Side-chain changes in a nanobody against a cupin domain-containing protein

One valine in a loop of this cupin domain-containing protein offered its backbone to two nanobody loops at once, hydrogen bonding with both CDR1 and CDR3. A structure prediction model produced every structure and binding outcome described here, and none was measured.

Target sequence: MDLLQGDDVLDDVLFVSLEEVCESEPFSGFKVRFVHTRFMTLAYWQVGAGSVLPVHRHPHEQVMNVVKGKFELTIENATRRLESGVVAVIPPDAEHYGRAITDCFIIDVFYPIREDLV

Starting nanobody: EVQLVESGGGLVQPGGSLRLSCAASGFTLRGATAAWFRQAPGKEREFVAESQFGGSPKYGASVVGRFTMSRDDSKNTVYLQMNSLRAEDTAVYYCAARVASPSLKLTDYWGQGTLVTVSS

Folding the sequences together gives this model.
Amino acid sequence: MDLLQGDDVLDDVLFVSLEEVCESEPFSGFKVRFVHTRFMTLAYWQVGAGSVLPVHRHPHEQVMNVVKGKFELTIENATRRLESGVVAVIPPDAEHYGRAITDCFIIDVFYPIREDLV
Amino acid sequence: EVQLVESGGGLVQPGGSLRLSCAASGFTLRGATAAWFRQAPGKEREFVAESQFGGSPKYGASVVGRFTMSRDDSKNTVYLQMNSLRAEDTAVYYCAARVASPSLKLTDYWGQGTLVTVSS
């Protein structure tokens, strides 16, 4: 009787249960689970109201989707309040920072893979 | 490329006032936690004040009620207004800022410091 584990086929068809993904908290109030594919990184954030995303930049393009809640994001000199239905595209190396107005659930997509987080 | 430059230090009499400035370059200060620390000769570095994006300033117990931290985001600068100065406030005052690295680690940057001397 052979049993294949999902981890053994990571570069093929893959199903991931987020409940089984390790959670970390790189910034106070920003809890995250990462899913790394061959080409992309997805970040699944649970963010507490009032939590501050400190200013930073990275070479990866980032697409931020606020699925639930309201989040104020500044990219370079442009500030927007994000909520469901608004997608933020953060260009490579663009400085960004923000603050959660409410509790948020956020899905970030990075291209290429965030090897610095693997 | 990231720099913090303090200014405004000097000699002042007890009971006097002094305003320190810290100009930041290489990052947007509004998105960072900025702080003031001080170090008197032969003593450990002491927390003075901090300002977070979206929050009210916080102060060390030895300075609360006498010092006020503020900022001008349009000039990328933070200030420390020091009132009712005492001899024990004599120290080198350092500006610091905390920003995130690309690898999601917090990195602290420090200025070179400005000397404040409170003496009759």

That valine was target V55. On one side of it, CDR1 and CDR2 met the strands around target Y97; on the other, CDR3 lay against target P26, F27 and L117. Each mutant was compared with the parent, the best design up to that point. Changed positions always belong to the nanobody, and numbering is sequential along each chain, not by an antibody scheme.

Mutant 1 changed L to V at position 29 and A to V at position 100. L29 had no steady target contact, while A100 touched target F27, P54 and H56 and paired its backbone with V55. The predicted call was reduced binding. The complex could not be modelled reliably. Valine branches next to the backbone, which may have been awkward at 100, but the two changes were not separated.

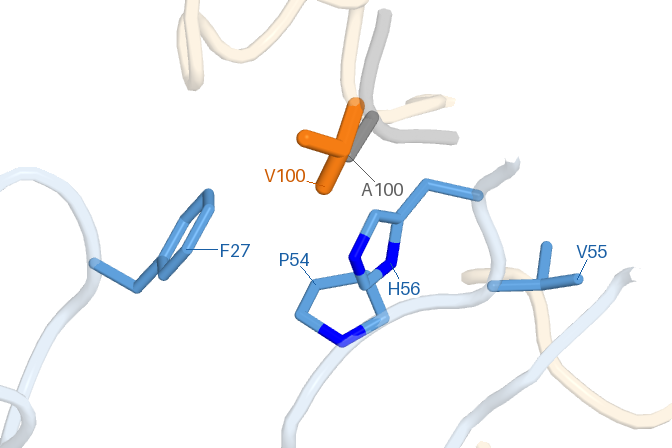
A to V at position 100 beside target F27, P54, V55 and H56, with the old side chain gray, the new one orange and target residues blue. Throughout, dashed lines are the polar contacts of just the one model drawn; the text goes by what most predictions agree on, which may be fewer bonds.

Mutant 2 changed L to Y at position 104, where the CDR3 leucine rested against target P26, F27 and L117. This variant was predicted to bind better and became the parent. Y104 kept those contacts, reached target F34, W45 and H56, and hydrogen bonded to R114. The larger ring probably filled an aromatic pocket more fully while offering a hydroxyl to its polar edge.

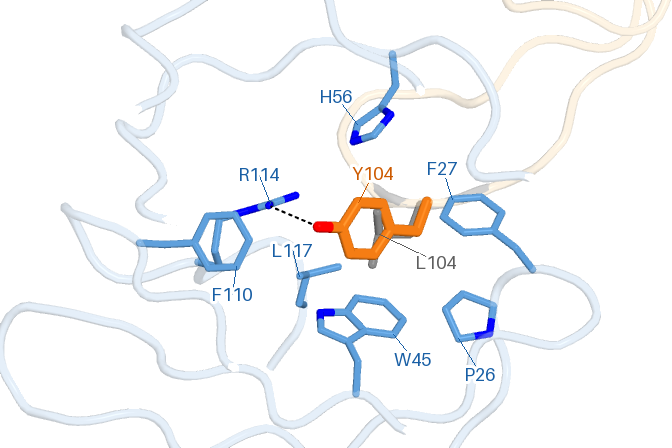
L to Y at position 104, among target P26, F27, W45, H56, R114 and L117.

Mutant 3 changed F to I at position 27, R to W at 30 and Y to G at 104. Nanobody F27 grazed target V55 and E95, R30 hydrogen bonded to target Y97, and Y104 occupied the pocket. Introduced into the parent, these changes produced a large predicted loss, with no trustworthy pose. Emptying the pocket was a plausible cause, though the CDR1 changes may have contributed.

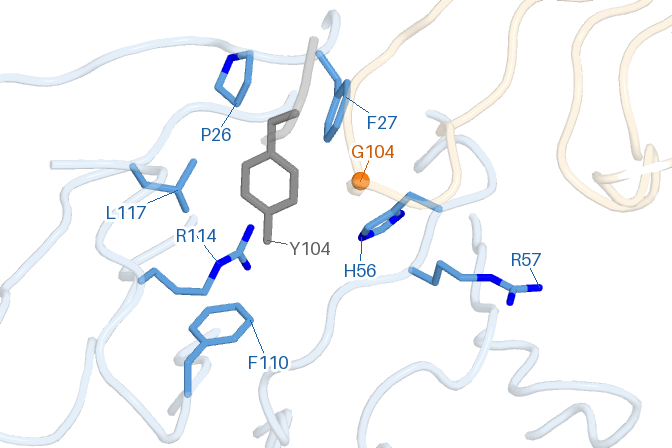
Y to G at position 104, laid onto the parent's pose near target P26, F27, R114 and L117.

Mutant 4 changed R to L at position 30, V to D at 99 and A to E at 100. R30 bonded to target Y97, V99 brushed target V55, and A100 sat against target F27, P54 and H56. Per the model, binding moved sharply downward, and the pose became uncertain. Two carboxylates beside a largely nonpolar patch would be costly to strip of water, and leucine could not replace the hydrogen bond of R30.

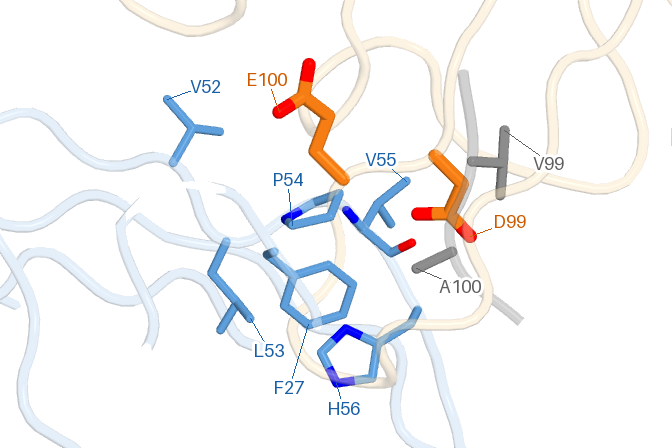
V to D at position 99 and A to E at 100, laid onto the parent's pose near target F27, P54, V55 and H56.

Mutant 5 changed G to Y at position 31 and S to Y at 103. G31 paired backbones with target V55, and S103 lightly contacted target R114, D116 and L117. The predicted outcome against the parent was a large loss. No dependable complex emerged, perhaps because one or both rings crowded a place where the chains ran close together.

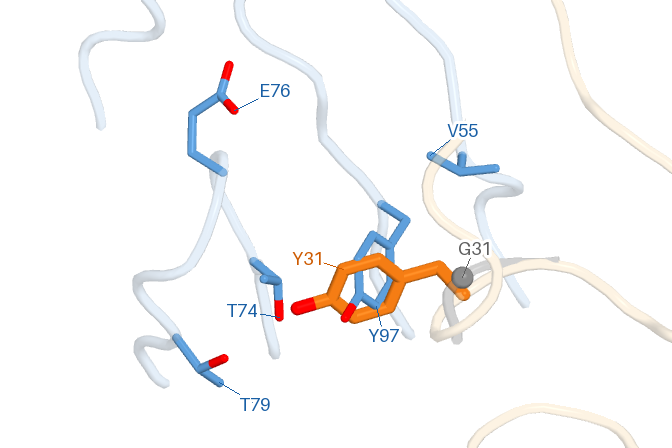
G to Y at position 31, laid onto the parent's pose near target V55, T74 and Y97.

Mutant 6 changed T to S at position 28, R to S at 30 and S to F at 101. T28 hydrogen bonded to target E95 through backbone and side chain, R30 bonded to target Y97, and S101 skimmed target H56. The prediction was a regression from the parent. The model could not place the nanobody with confidence, leaving both the shorter CDR1 side chains and the bulky F101 under suspicion.

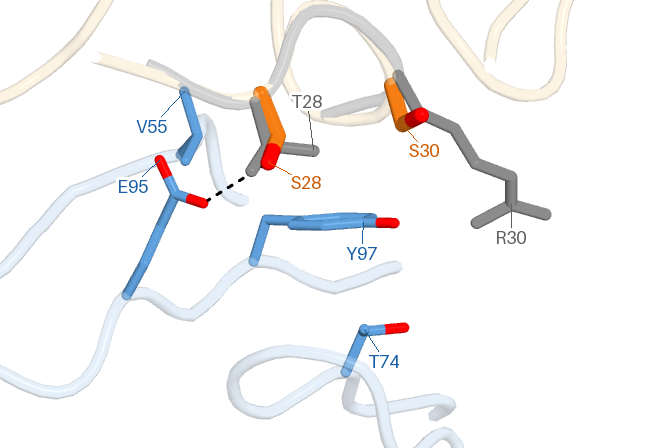
T to S at position 28 and R to S at 30, near target V55, E95 and Y97.

Mutant 7 changed A to L at position 100, whose methyl group faced target F27, P54 and H56. The predicted call was enhanced binding, making this the parent. L100 retained those partners and the V55 backbone bond. Nanobody V99 settled against target V55, while Y104 lost target H56 and L106 lost target P54. Leucine probably covered more nonpolar surface, and it branches farther from the backbone than valine does.

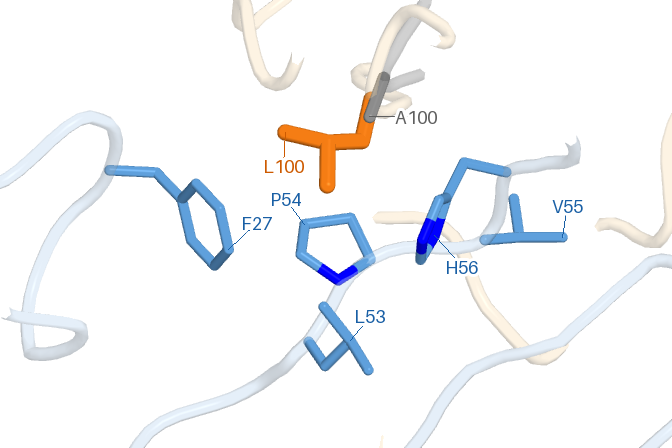
A to L at position 100, against target F27, P54, V55 and H56.

Mutant 8 changed S to G at position 103 and T to R at 107. S103 lay at the fringe of target R114, D116 and L117, and T107 had no steady contact. The variant was expected to bind better, and both changes were kept. The G103 backbone hydrogen bonded to target D116, while P102 gave up its backbone bond to target R114. Glycine's flexibility may have let the loop reseat, although R107, still without a steady partner, could have helped indirectly.

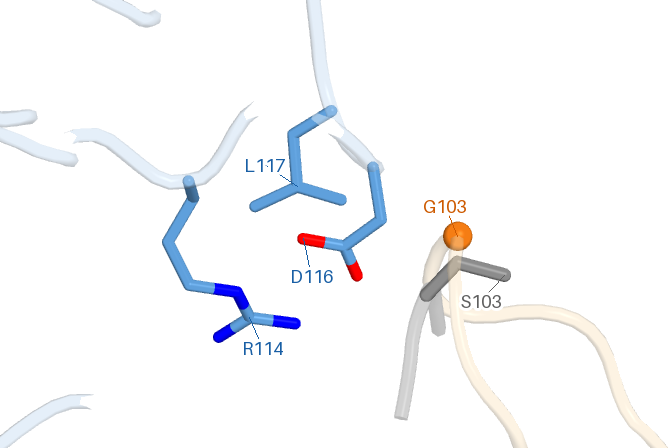
S to G at position 103, near target R114, D116 and L117.

Mutant 9 changed Y to R at position 104. The tyrosine touched target P26, F27, F34, W45 and L117 and bonded to R114. In the parent, this single change produced a large predicted loss and left no credible pose. Arginine had ample length, but it probably brought an unwelcome positive charge into a hydrophobic pocket bordered by target R114.

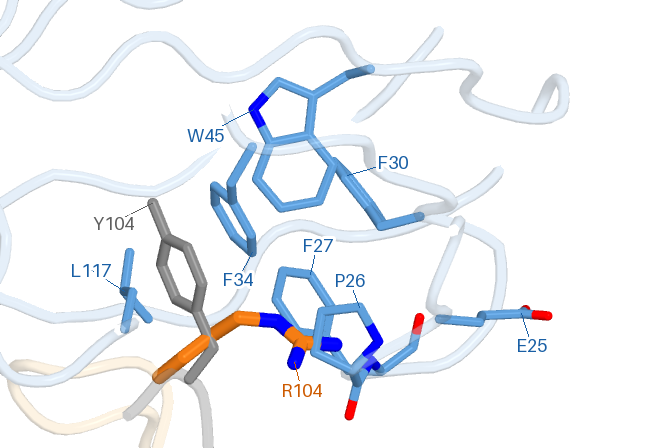
Y to R at position 104, laid onto the parent's pose near target P26, F27, F34, W45 and L117.

Mutant 10 changed L to I at position 29, T to I at 33 and F to L at 53. The first two had no steady target contact; F53, in CDR2, lay on target V52, Y97, G98 and R99. Modelled binding moved upward, and all three changes entered the parent. Nanobody L53 kept these partners except V52, and T28 gained contact with target Y97. Neither isoleucine engaged the target. The contacts did not clearly explain the gain, which may have reflected how the loops were supported.

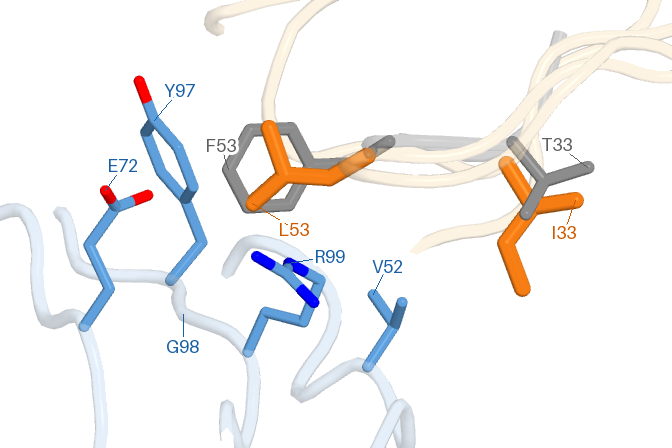
F to L at position 53 and T to I at 33, with target V52, Y97, G98 and R99.

Mutant 11 changed Q to M at position 52 and Y to V at 104. Q52 leaned on target V52, and Y104 filled the aromatic pocket. The computed outcome was a large loss. M52 preserved its contact, but V104 reached only target P26, F27 and L117. Losing target F34, W45 and the R114 hydrogen bond was the likelier cause.

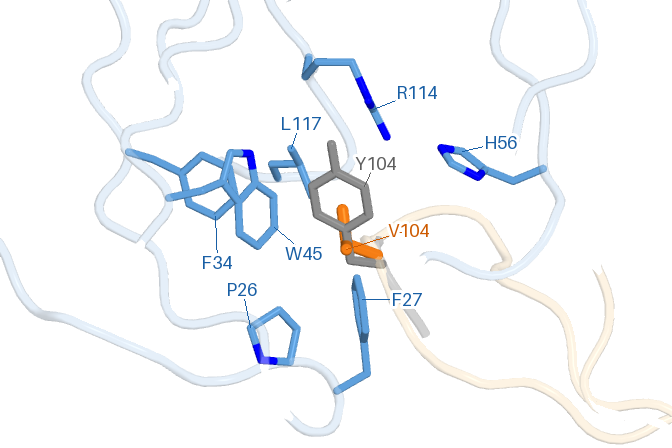
Y to V at position 104, among target P26, F27, F34, W45, R114 and L117.

Mutant 12 changed F to P at position 27 and L to V at 100. Nanobody F27 had only glancing contact with target V55 and E95, whereas L100 covered target F27, P54 and H56. The model gave a severe regression from the parent, without a settled pose. Proline may have distorted CDR1, or valine may have fitted poorly beside the V55 backbone bond.

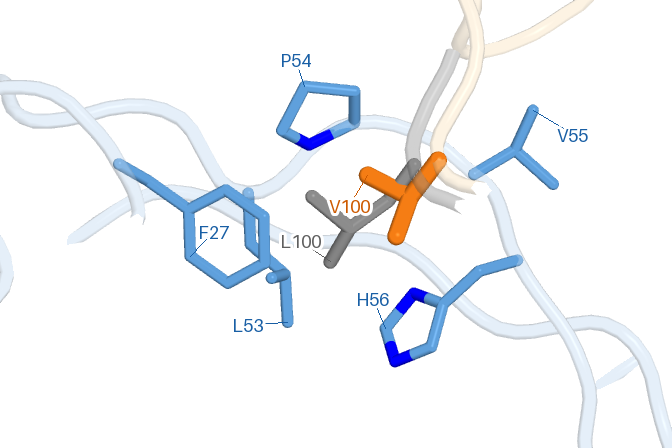
L to V at position 100, near target F27, P54, V55 and H56.

Mutant 13 changed I to V at position 29 and P to S at 102. I29 had no steady contact, and P102 rested on target D116. The predicted call was essentially unchanged binding, so the parent stayed. V29 remained clear of the target and S102 only grazed D116, suggesting that the proline's contact contributed little. Tolerance of V29 here also pointed toward V100 as the problem in mutant 1.

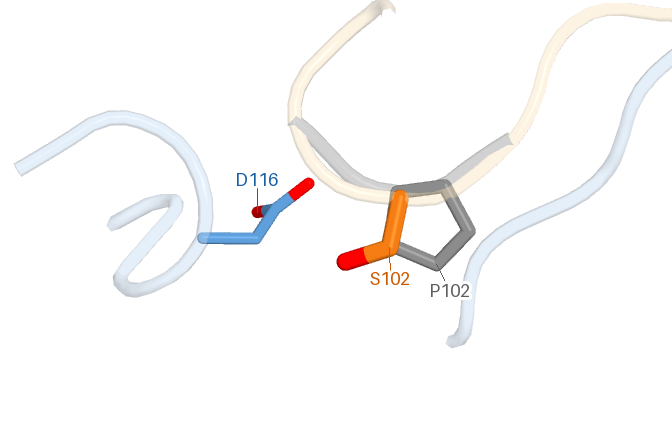
P to S at position 102, beside target D116.

Mutant 14 changed R to V at position 30, A to L at 32 and L to N at 53. R30 now held a salt bridge to target E72 besides bonding to and lying against Y97. A32 brushed target V55, and nanobody L53 covered target Y97, G98 and R99. The variant was predicted to bind far worse. V30 scarcely reached target Y97, and N53 kept only that partner. L32 pressed on target V55, and nanobody G26 and F27 found new contacts, but G31 lost its V55 backbone bond, and T28 and Q52 each lost a contact. CDR1 apparently shifted, so added contacts need not mean a better fit.

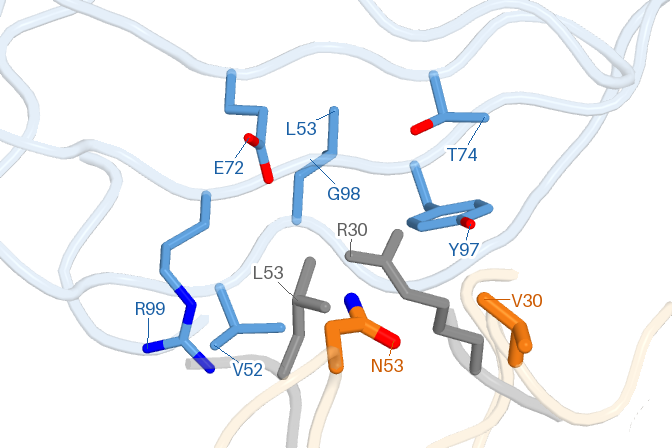
R to V at position 30 and L to N at 53, near target E72, Y97, G98 and R99.

Mutant 15 changed L to R at position 100, where leucine lay against target F27, P54 and H56. Placed in the parent, it produced a large predicted loss. No convincing pose remained, probably because this snug, largely nonpolar spot could not accommodate a long, charged side chain.

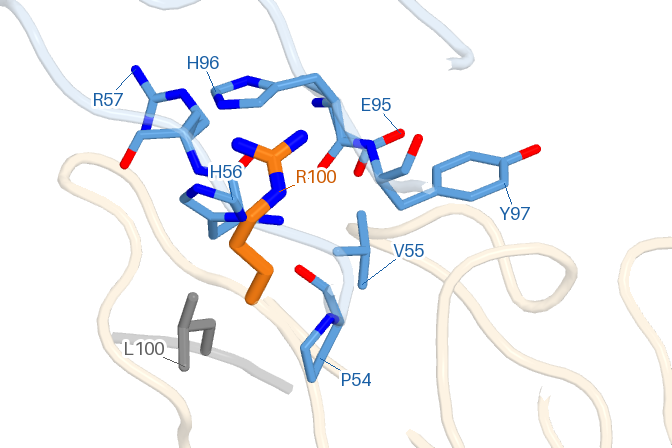
L to R at position 100, laid onto the parent's pose near target P54, V55 and H56.

Mutant 16 changed L to F at position 53, L to V at 100 and S to T at 101. Nanobody L53 covered target Y97, G98 and R99, L100 met target F27, P54 and H56, and S101 had no steady contact. Per the model, binding fell steeply. V100 kept the same partners, F53 added target E72, and T101 stayed unengaged; Y104 gained packing with target R114 while T28 lost Y97. These contacts explained little. Every mutant with V100 had fared worse, though it was never tested alone.

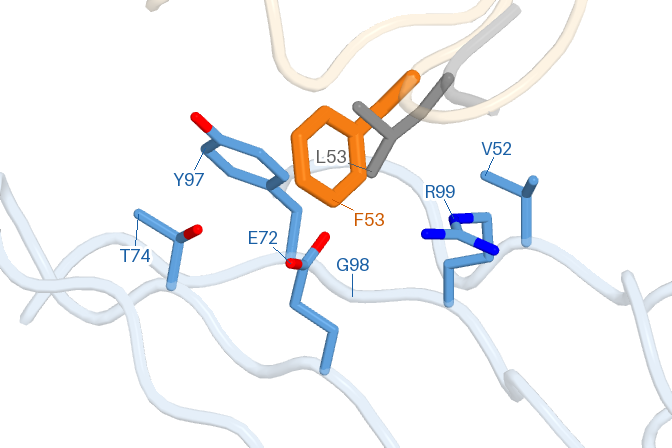
L to F at position 53, near target E72, Y97, G98 and R99.

Mutant 17 changed R to K at position 30 and P to E at 102. R30 engaged target E72 and Y97, and P102 touched target D116. The predicted outcome was a wash, and the parent was retained. K30 lost the salt bridge and hydrogen bond, only brushing Y97, while E102 still contacted D116. Those arginine bonds therefore seemed dispensable, unless E102 compensated.

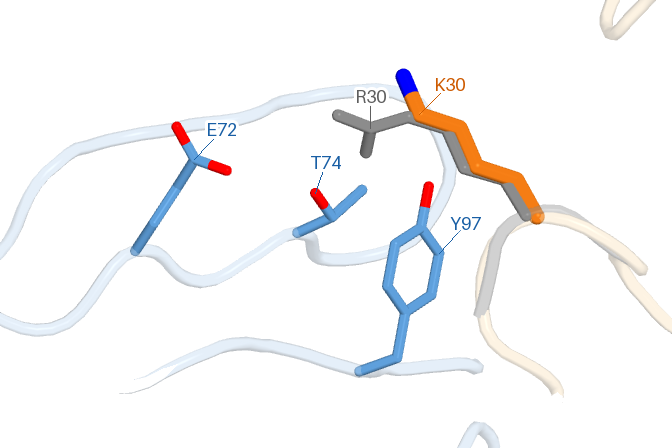
R to K at position 30, near target E72, T74 and Y97.

The best design overall was mutant 10, carrying I29, I33, L53, L100, G103, Y104 and R107. It was predicted to bind far better than the starting nanobody, with a confidently modelled interface.

Final nanobody: EVQLVESGGGLVQPGGSLRLSCAASGFTIRGAIAAWFRQAPGKEREFVAESQLGGSPKYGASVVGRFTMSRDDSKNTVYLQMNSLRAEDTAVYYCAARVLSPGYKLRDYWGQGTLVTVSS

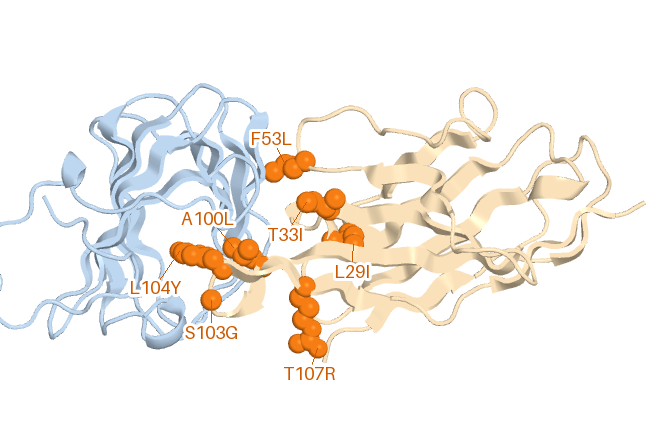
The whole final complex, with the target pale blue, the nanobody pale orange and side chains that differ from the start as orange spheres.

The predictions favored two CDR3 anchors, each supported by single changes: tyrosine at 104, filling the pocket around target F27, F34 and W45 and bonding to R114, and leucine at 100, covering target F27, P54 and H56. They disfavored arginine at either position, and mutants with small residues at 104 or valine or glutamate at 100 also fared poorly.

With less direct evidence, they favored preserving the backbone bonds from positions 31 and 100 to target V55, keeping glycine rather than bulk at 31 and 103, and retaining T28 against target E95. Near target Y97, they leaned toward a hydrophobic residue at 53 and a long, basic one at 30. Positions 29 and 102 appeared to allow some variation.